Improving a minibinder against a Chromatiaceae phosphatase

The target is a dual specificity protein phosphatase family protein from Chromatiaceae.

Target sequence: MAIDFITDQVAVGAREDALSADALAEAGIDFVLSLVLDMETPGVRQVRLEVRDREPLSTWTMARAVELIAAEVDAGRRVLVHCHMGLSRSPAIVLCYLRERCGMTMRDALRALKQARPQSMPHPALLASIIGYYDGAPSDLQPAPGRAASAREGMAP

Starting binder, 64 residues: MTLKERLLKVYLDSEKEIKKKGIKDEKEKFEVSKKKAEELYKEIEDNMEDYEKFMKKEGKKKKQ

Here is the predicted structure of the unmutated complex.
């Protein structure tokens, strides 16, 4: 099976998994976060958030992705995060979720990904961005970071 | 060298190889990056338990 759950509610997969109504139904996926722009999921609610592979992530993209995933998880829904091959970008985004919402260290989050989806590996540029975000600036003392964080992180770099 | 700096070096080295060899296929680009990164990622995995033991010892001595 190409859809692999990293937590009970958050899974990683490829573009072909997100296009398969049967795969989505079998995994009980209620929501799809697509990191690519050129497809629509069959009969499952989708949000698109483009992430380019082999390039650093912006702090805005990491924060937005976690906000989207967390909102669905908090509502009791199962989430698929996918990119083209499910090998680099979607594992990287789920790492952000594991770090921020599950309280995992980077090492534990990488281990959880490898155990659940051993063929995957977040690209070094993505991982470097994630380490910089969570380990280089742990708390930036923002009282309400999720809504309208554009005043702080939504500015173009 | 920090872990972030080591990761960025691997990224730059893999991009240089991709460009030098003219690799266009996305799966092949992934394999280049994975091959250059695999030793570093293995170091992270292998040192997880030892690093946790070290941090516990330092925490007891430093209390911080």
């Amino acid at each position: 099976m190409a859809i692999d759950f990293i937590t009970d509610q958050v899974a990683v997969g490829a573009r072909e998994d997100a296009l398969s109504a049967d795969a989505l139904a079998e995994a009980g996926i209620d929501f799809v976060l697509s990191l690519v722009l050129d497809m629509e999921t069959p009969g499952v609610r989708q949000v698109r958030l483009e992430v380019r592979d082999r390039e650093p992530l912006s702090t805005w993209t990491m924060a937005r992705a976690v906000e989207l995933i967390a909102a669905e998880v908090d509502a009791g829904r199962r989430v698929l995060v996918h990119c083209h091959m499910g090998l680099s970008r979607s594992p990287a985004i789920v790492l952000c979720y594991l770090r921020e919402r599950c309280g995992m260290t980077m090492r534990d989050a990488l281990r959880a990904l490898k155990q659940a989806r051993p063929q995957s590996m977040p690209h070094p540029a993505l991982l470097a961005s994630i380490i910089g975000y969570y380990d280089g600036a742990p708390s930036d003392l923002q009282p309400a970071p999720g809504r309208a964080a554009s005043a702080r992180e939504g500015m173009a770099p | 060298m920090t872990l972030k700096e080591r990761l960025l070096k691997v990224y730059l080295d893999s991009e240089k190889e991709i460009k030098k060899k003219g690799i266009k296929d996305e799966k092949e680009k992934f394999e280049v990056s994975k091959k250059k990164a695999e030793e570093l990622y293995k170091e992270i995995e292998d040192n997880m338990e030892d690093y946790e033991k070290f941090m516990k010892k330092e925490g007891k001595k430093k209390k911080q």

Every structure and binding outcome here is computed rather than measured, with outcomes judged from the predicted interfaces.

Q: The binder's K4 rests on target A128, and its Y51 on target R107. Is K4M+Y51W likely to hurt the interaction?

A: Yes, it is predicted to hurt. M4 keeps A128 and also reaches target I131, but W51 finds no lasting contact. Losing the contact with R107 may outweigh the added nonpolar packing, though neither edit is tested alone. The starting binder remains the working design.

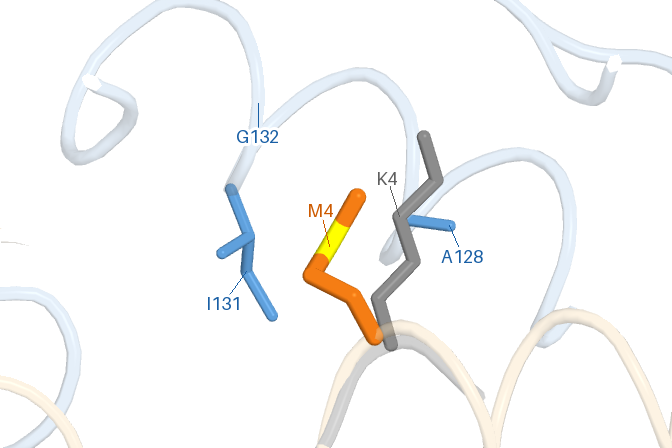
K4M beside target A128, I131 and G132, with the old side chain gray, the new one orange and target residues blue. The close-ups each come from a single predicted structure, whose polar contacts are dashed; a bond that most other predictions lack is treated as absent in the text.

Q: Binder E15, in the first helix, forms a salt bridge with R54 on a target loop. Does E15K disrupt association?

A: Yes, modelled association is disrupted. K15 has no stable partner and the binder shifts, its M48 gaining target L110 while its F30 loses target S88. Reversing the charge probably trades attraction to the arginine for repulsion. The edit is dropped.

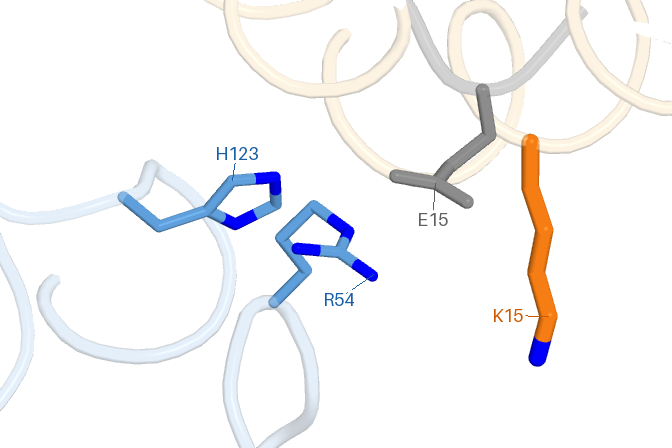
E15K with target R54 and H123.

Q: Binder K4 lies against target A128, while binder I18 only grazes target R54. Does K4S+I18F reduce the binder's hold?

A: Yes, the predicted hold is greatly reduced, and no reliable bound arrangement emerges. Serine may be too short to cover A128, or phenylalanine may crowd its surroundings, but the two effects cannot be separated. Neither edit is kept.

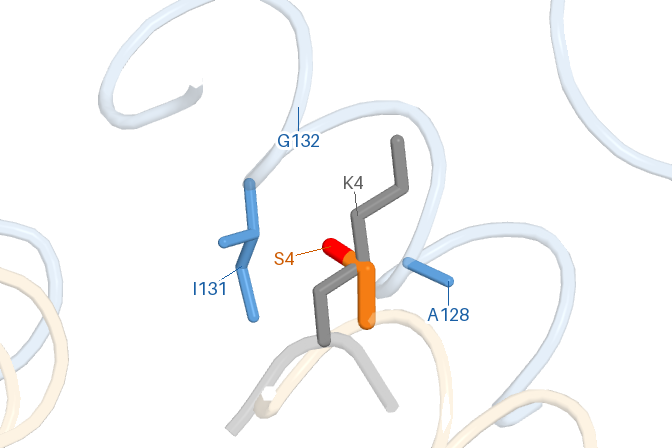
K4S with target A128, I131 and G132.

Q: In the second helix, binder S33 hydrogen-bonds to target H123. Is S33T neutral for binding?

A: No, it is predicted to be highly beneficial. T33 packs against target H123 and P124 in place of that hydrogen bond. Elsewhere, binder Y11 gains a hydrogen bond to the backbone of target R54, and binder K29 stops pressing on that like-charged arginine. Threonine's extra methyl group probably fills a small space against the target loop. S33T enters the working design.

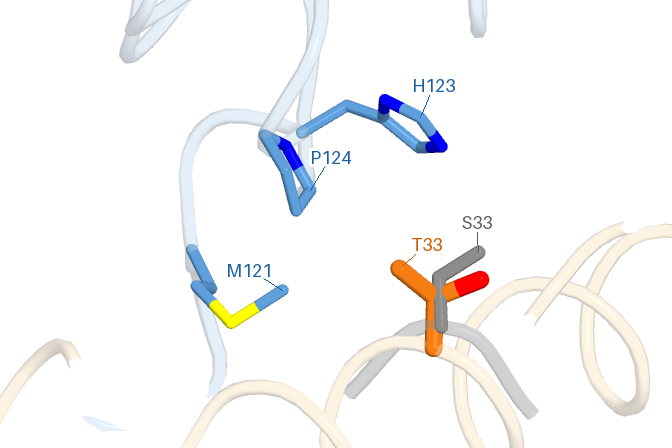
S33T with target M121, H123 and P124.

Q: Binder L7, in the first helix, nestles against target P124, L127 and A128. If the budget covers only variants that improve binding, does L7V qualify?

A: It doesn't; predicted binding falls sharply, and the binder cannot be placed with confidence. Valine is shorter and branches nearer the backbone, so it probably fails to fill this nonpolar patch. L7 stays.

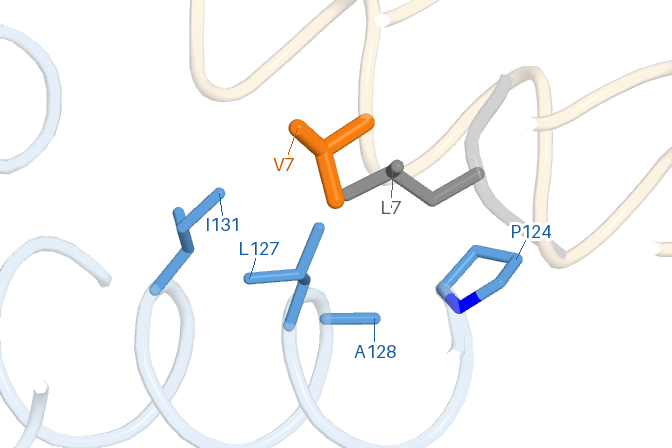
L7V with target P124, L127, A128 and I131.

Q: Binder K34 lies along target M121. Is K34Y likely to hurt the interaction?

A: Yes, it is expected to hurt badly, leaving no dependable model of the complex. A rigid aromatic ring may not fit where a slender, flexible chain can bend around the methionine. The edit is discarded.

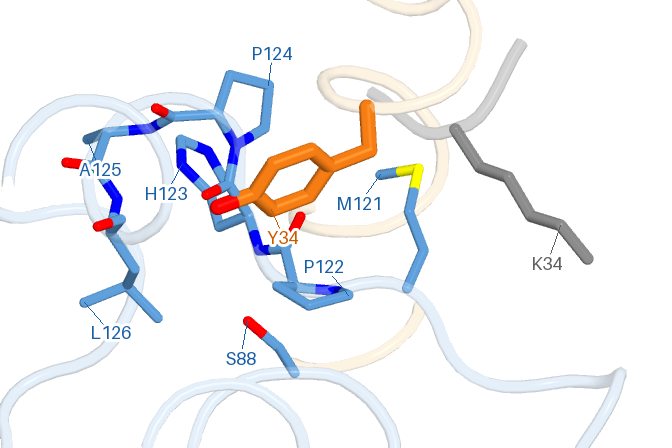
K34Y laid onto the earlier design's pose, with target S88 and the stretch from M121 to L126.

Q: Binder T33 sits against target H123 and P124. Does T33Q disrupt association?

A: Yes, computed association is severely disrupted, with no trustworthy placement of the binder. Since serine is accommodated and threonine does better, the site seems to suit a compact side chain, and glutamine is probably too long. T33 stays.

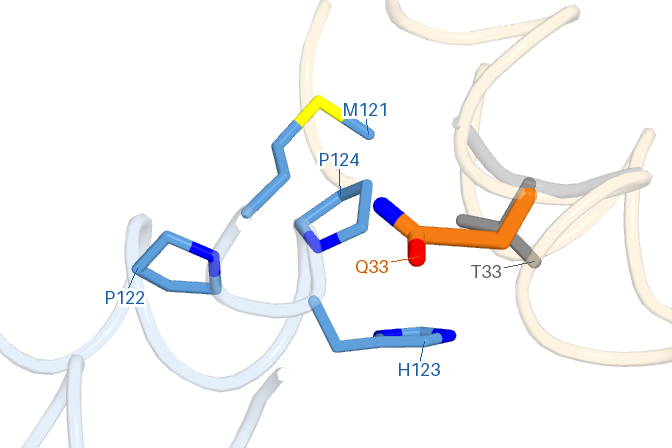
T33Q with target M121, P122, H123 and P124.

Q: Q64, at the binder's tail end, has no consistent contact with the target. Does Q64H reduce the hold?

A: No, the predicted hold is essentially unaffected. H64 also stays clear of the target, which likely explains why its chemistry matters little. The working design is unchanged.

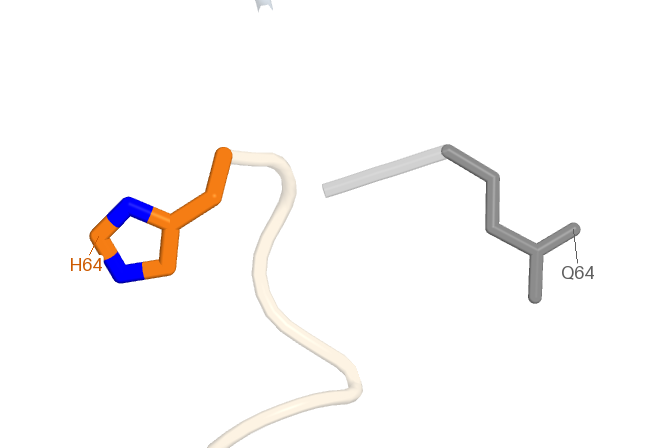
Q64H with the old binder laid onto the new pose and no target residue close enough to draw.

Q: Binder E45, in the second helix, packs and forms a salt bridge with target K114, and has a backbone hydrogen bond with target R111. Is E45M neutral?

A: No, it is predicted to be beneficial. M45 packs on target L110 and R111, keeps the backbone bond and adds one with target R107. The salt bridge goes, and binder K34 now lies near the like-charged K114. Covering the leucine and the arginine's hydrocarbon stem apparently repays those costs. E45M joins S33T in the working design.

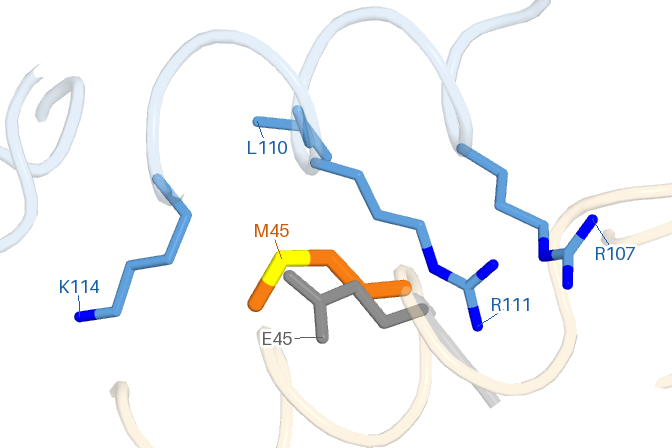
E45M with target R107, L110, R111 and K114.

Q: Binder Y41 covers target M121, P124 and L127 and hydrogen-bonds to the backbone of target P122. Does Y41V earn a place on a budget reserved for better binders?

A: It doesn't; predicted binding is about flat. V41 retains only M121. Binder A37 loses M121 and binder M45 loses its bond with target R107, but binder I44 gains target M106, and the like-charge encounter between binder K34 and target K114 disappears. These changes may offset one another. Y41 is retained.

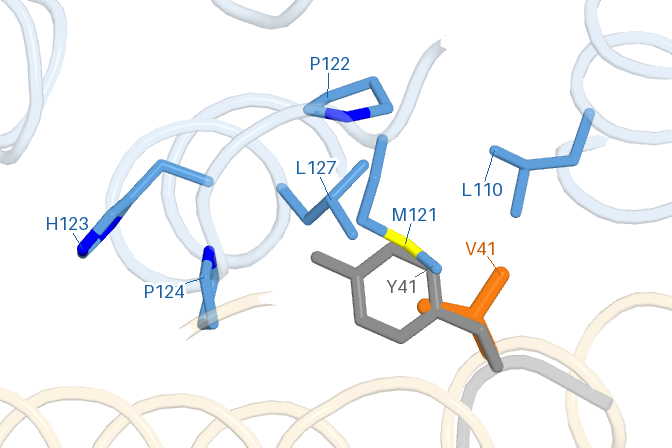
Y41V with target L110, M121 to P124, and L127.

Q: Binder Y11 touches target H123 and A125 and hydrogen-bonds to the backbone of target R54. Binder K34 rests on target M121, close to the positive K114. Is Y11S+K34R likely to hurt the interaction?

A: No, it is predicted to help. S11 merely brushes target R54, H123, P124 and A125, and binder M45 loses its backbone bond with target R107. R34 keeps M121 without the close approach to K114. Relief of that repulsion, or of crowding around the tyrosine, could contribute, but neither edit can be credited alone. Both enter the working design.

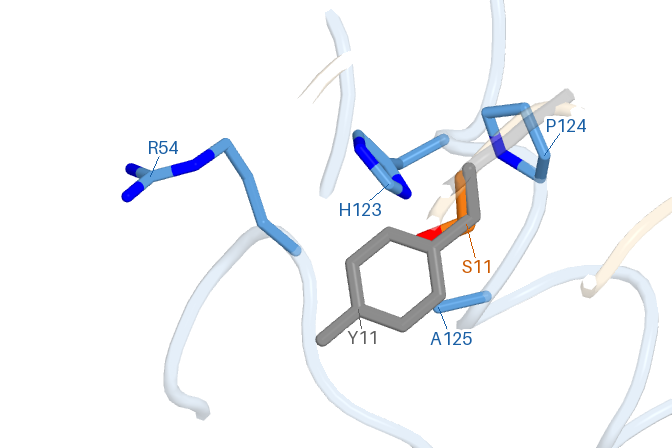
Y11S with target R54, H123, P124 and A125.

Q: Binder Y41 still spans target M121, P124 and L127, with its hydrogen bond to the P122 backbone. Does Y41F disrupt association?

A: No, modelled association is about the same. F41 packs on target M121, P122 and L127, while binder M48 loses target M106 and R107. Phenylalanine lacks the hydroxyl, so the hydrogen bond appears dispensable, as valine also suggests. The edit is not adopted.

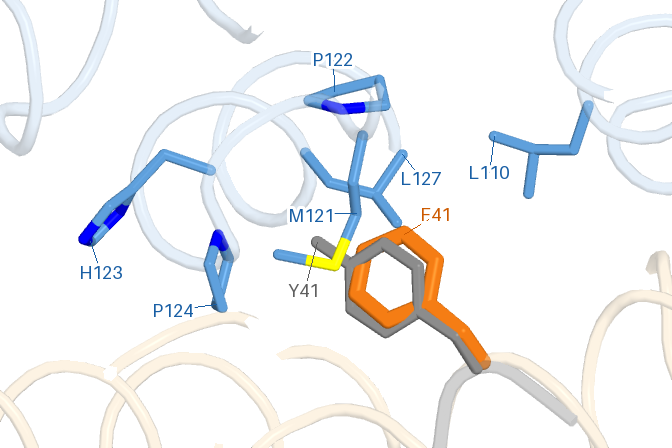
Y41F with target L110, M121 to P124, and L127.

Q: Binder M45 lies against target L110, R111 and K114, with a backbone hydrogen bond to R111. Does M45I reduce the hold?

A: No, the expected hold barely changes. The binder shifts, and I45 packs on L110 and R111 without the K114 contact or the backbone bond. Nonpolar coverage of those residues seems to be what methionine and isoleucine both offer over glutamate. M45 stays.

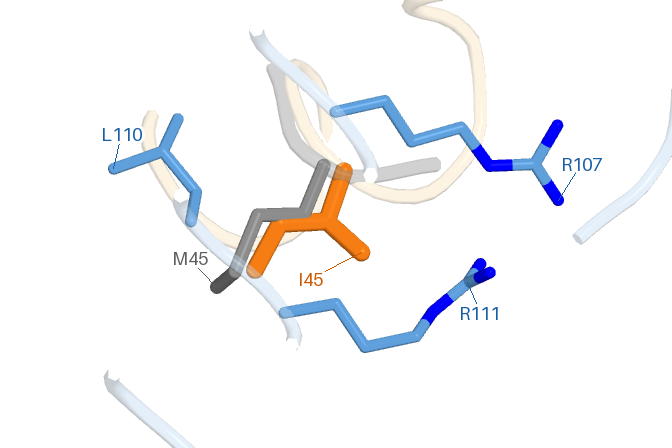
M45I with the old binder laid onto the new pose, beside target R107, L110 and R111.

Q: Binder K29 sits near the like-charged target R54, and binder Y41 contacts target M121, P122, P124 and L127. Is K29Y+Y41A neutral?

A: No, it is predicted to be highly detrimental, and no convincing complex results. Alanine may leave a gap that even valine avoids, or tyrosine at binder position 29 may crowd the R54 loop. Either or both could be responsible, and the pair is dropped.

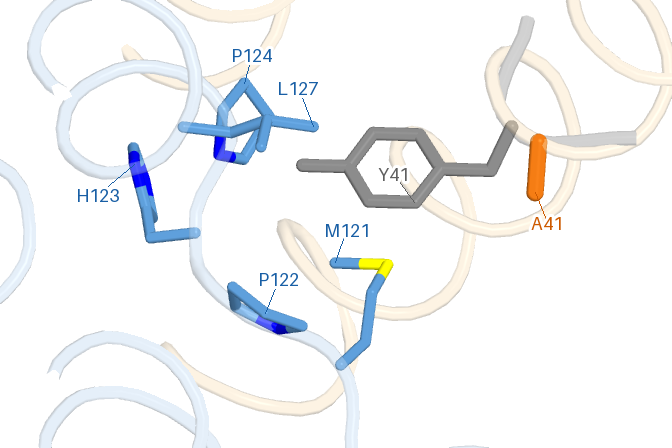
Y41A laid onto the earlier design's pose, with target M121 to P124 and L127.

Q: Binder Y41 packs on target M121, P124 and L127 and bonds to the P122 backbone. With funds only for improvements, does Y41L qualify?

A: It doesn't; computed binding is roughly level. L41 touches only M121, while binder T33 gains that same target residue and binder M48 loses target M106. As with valine, a smaller side chain that still reaches M121 seems sufficient. The working design keeps Y41.

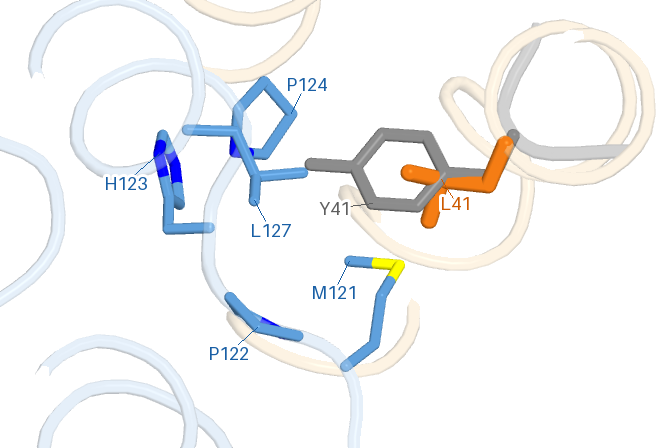
Y41L with target M121 to P124 and L127.

Q: Binder M55, late in the second helix, has no lasting target contact. Is M55R likely to hurt the interaction?

A: No, the predicted interaction stays much the same. R55 finds no partner either, although binder M48 loses target M106. The new charge probably lies too far from the interface to matter. The edit is left out.

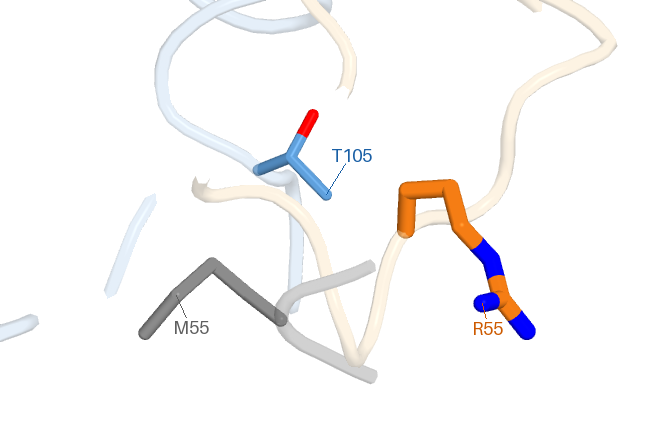
M55R with the old binder laid onto the new pose, near target T105.

Q: Binder Y41 lies across target M121, P124 and L127 and hydrogen-bonds to the P122 backbone. Does Y41E disrupt association?

A: No, predicted association is largely unaffected. The binder shifts, and E41 keeps M121 while packing and forming a salt bridge with target K114. Binder A37 moves from target M121 to P124, binder M45 regains its backbone bond with target R107, and binder M48 loses target M106. The new charge pair may make up for the lost ring. Y41 stays.

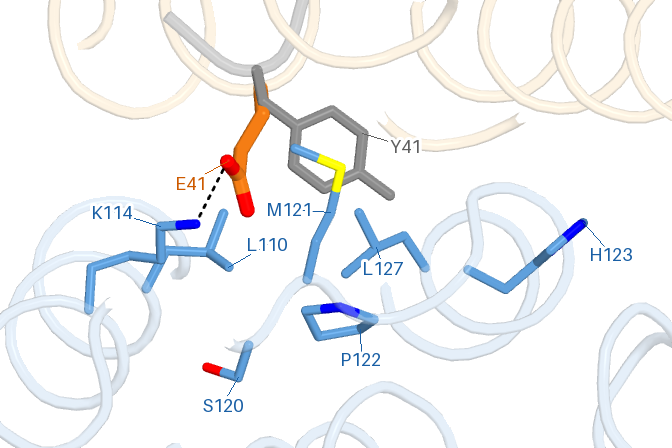
Y41E with target L110, K114, S120 to H123, and L127.

The best design overall carries Y11S+S33T+K34R+E45M. It is predicted to bind far better than the starting binder, with a confidently modelled interface.

Its sequence: MTLKERLLKVSLDSEKEIKKKGIKDEKEKFEVTRKKAEELYKEIMDNMEDYEKFMKKEGKKKKQ

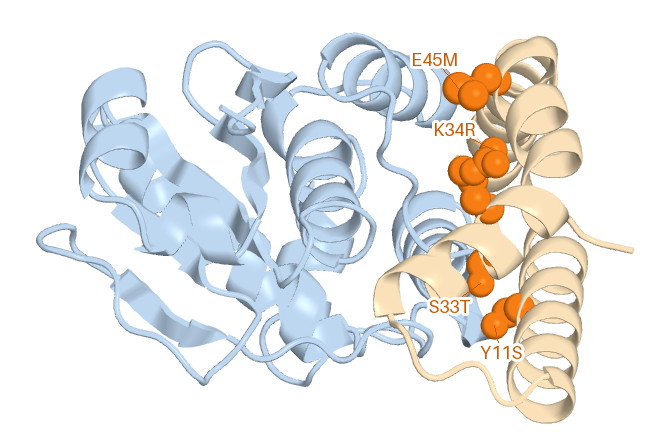
The whole final complex, with the target pale blue, the binder pale orange and side chains that differ from the start as orange spheres.

For this target, the predictions favor close packing around its M121 to P124 loop and the following helix. Binder position 33 is best served by compact threonine against target H123 and P124, and position 7 by leucine against target P124, L127 and A128. Binder F30, A37 and a long, flexible residue at 34 surround target M121. Arginine at 34 is supported only together with serine at 11.

Toward one edge, the predictions favor methionine or isoleucine at binder position 45, over target L110 and R111. Toward the other, they favor keeping the acidic binder E15 by target R54, which also pairs with binder E26. Binder position 41 is permissive despite its many contacts: tyrosine, phenylalanine, leucine, valine and glutamate all reach target M121 and fare similarly. The edits at binder positions 55 and 64 offer no gain.

The models argue against shortening binder L7 to valine, placing glutamine at 33 or tyrosine at 34, and putting a positive charge at 15. K4M+Y51W, K4S+I18F and K29Y+Y41A are also disfavored, but only as pairs, since their individual effects are unknown.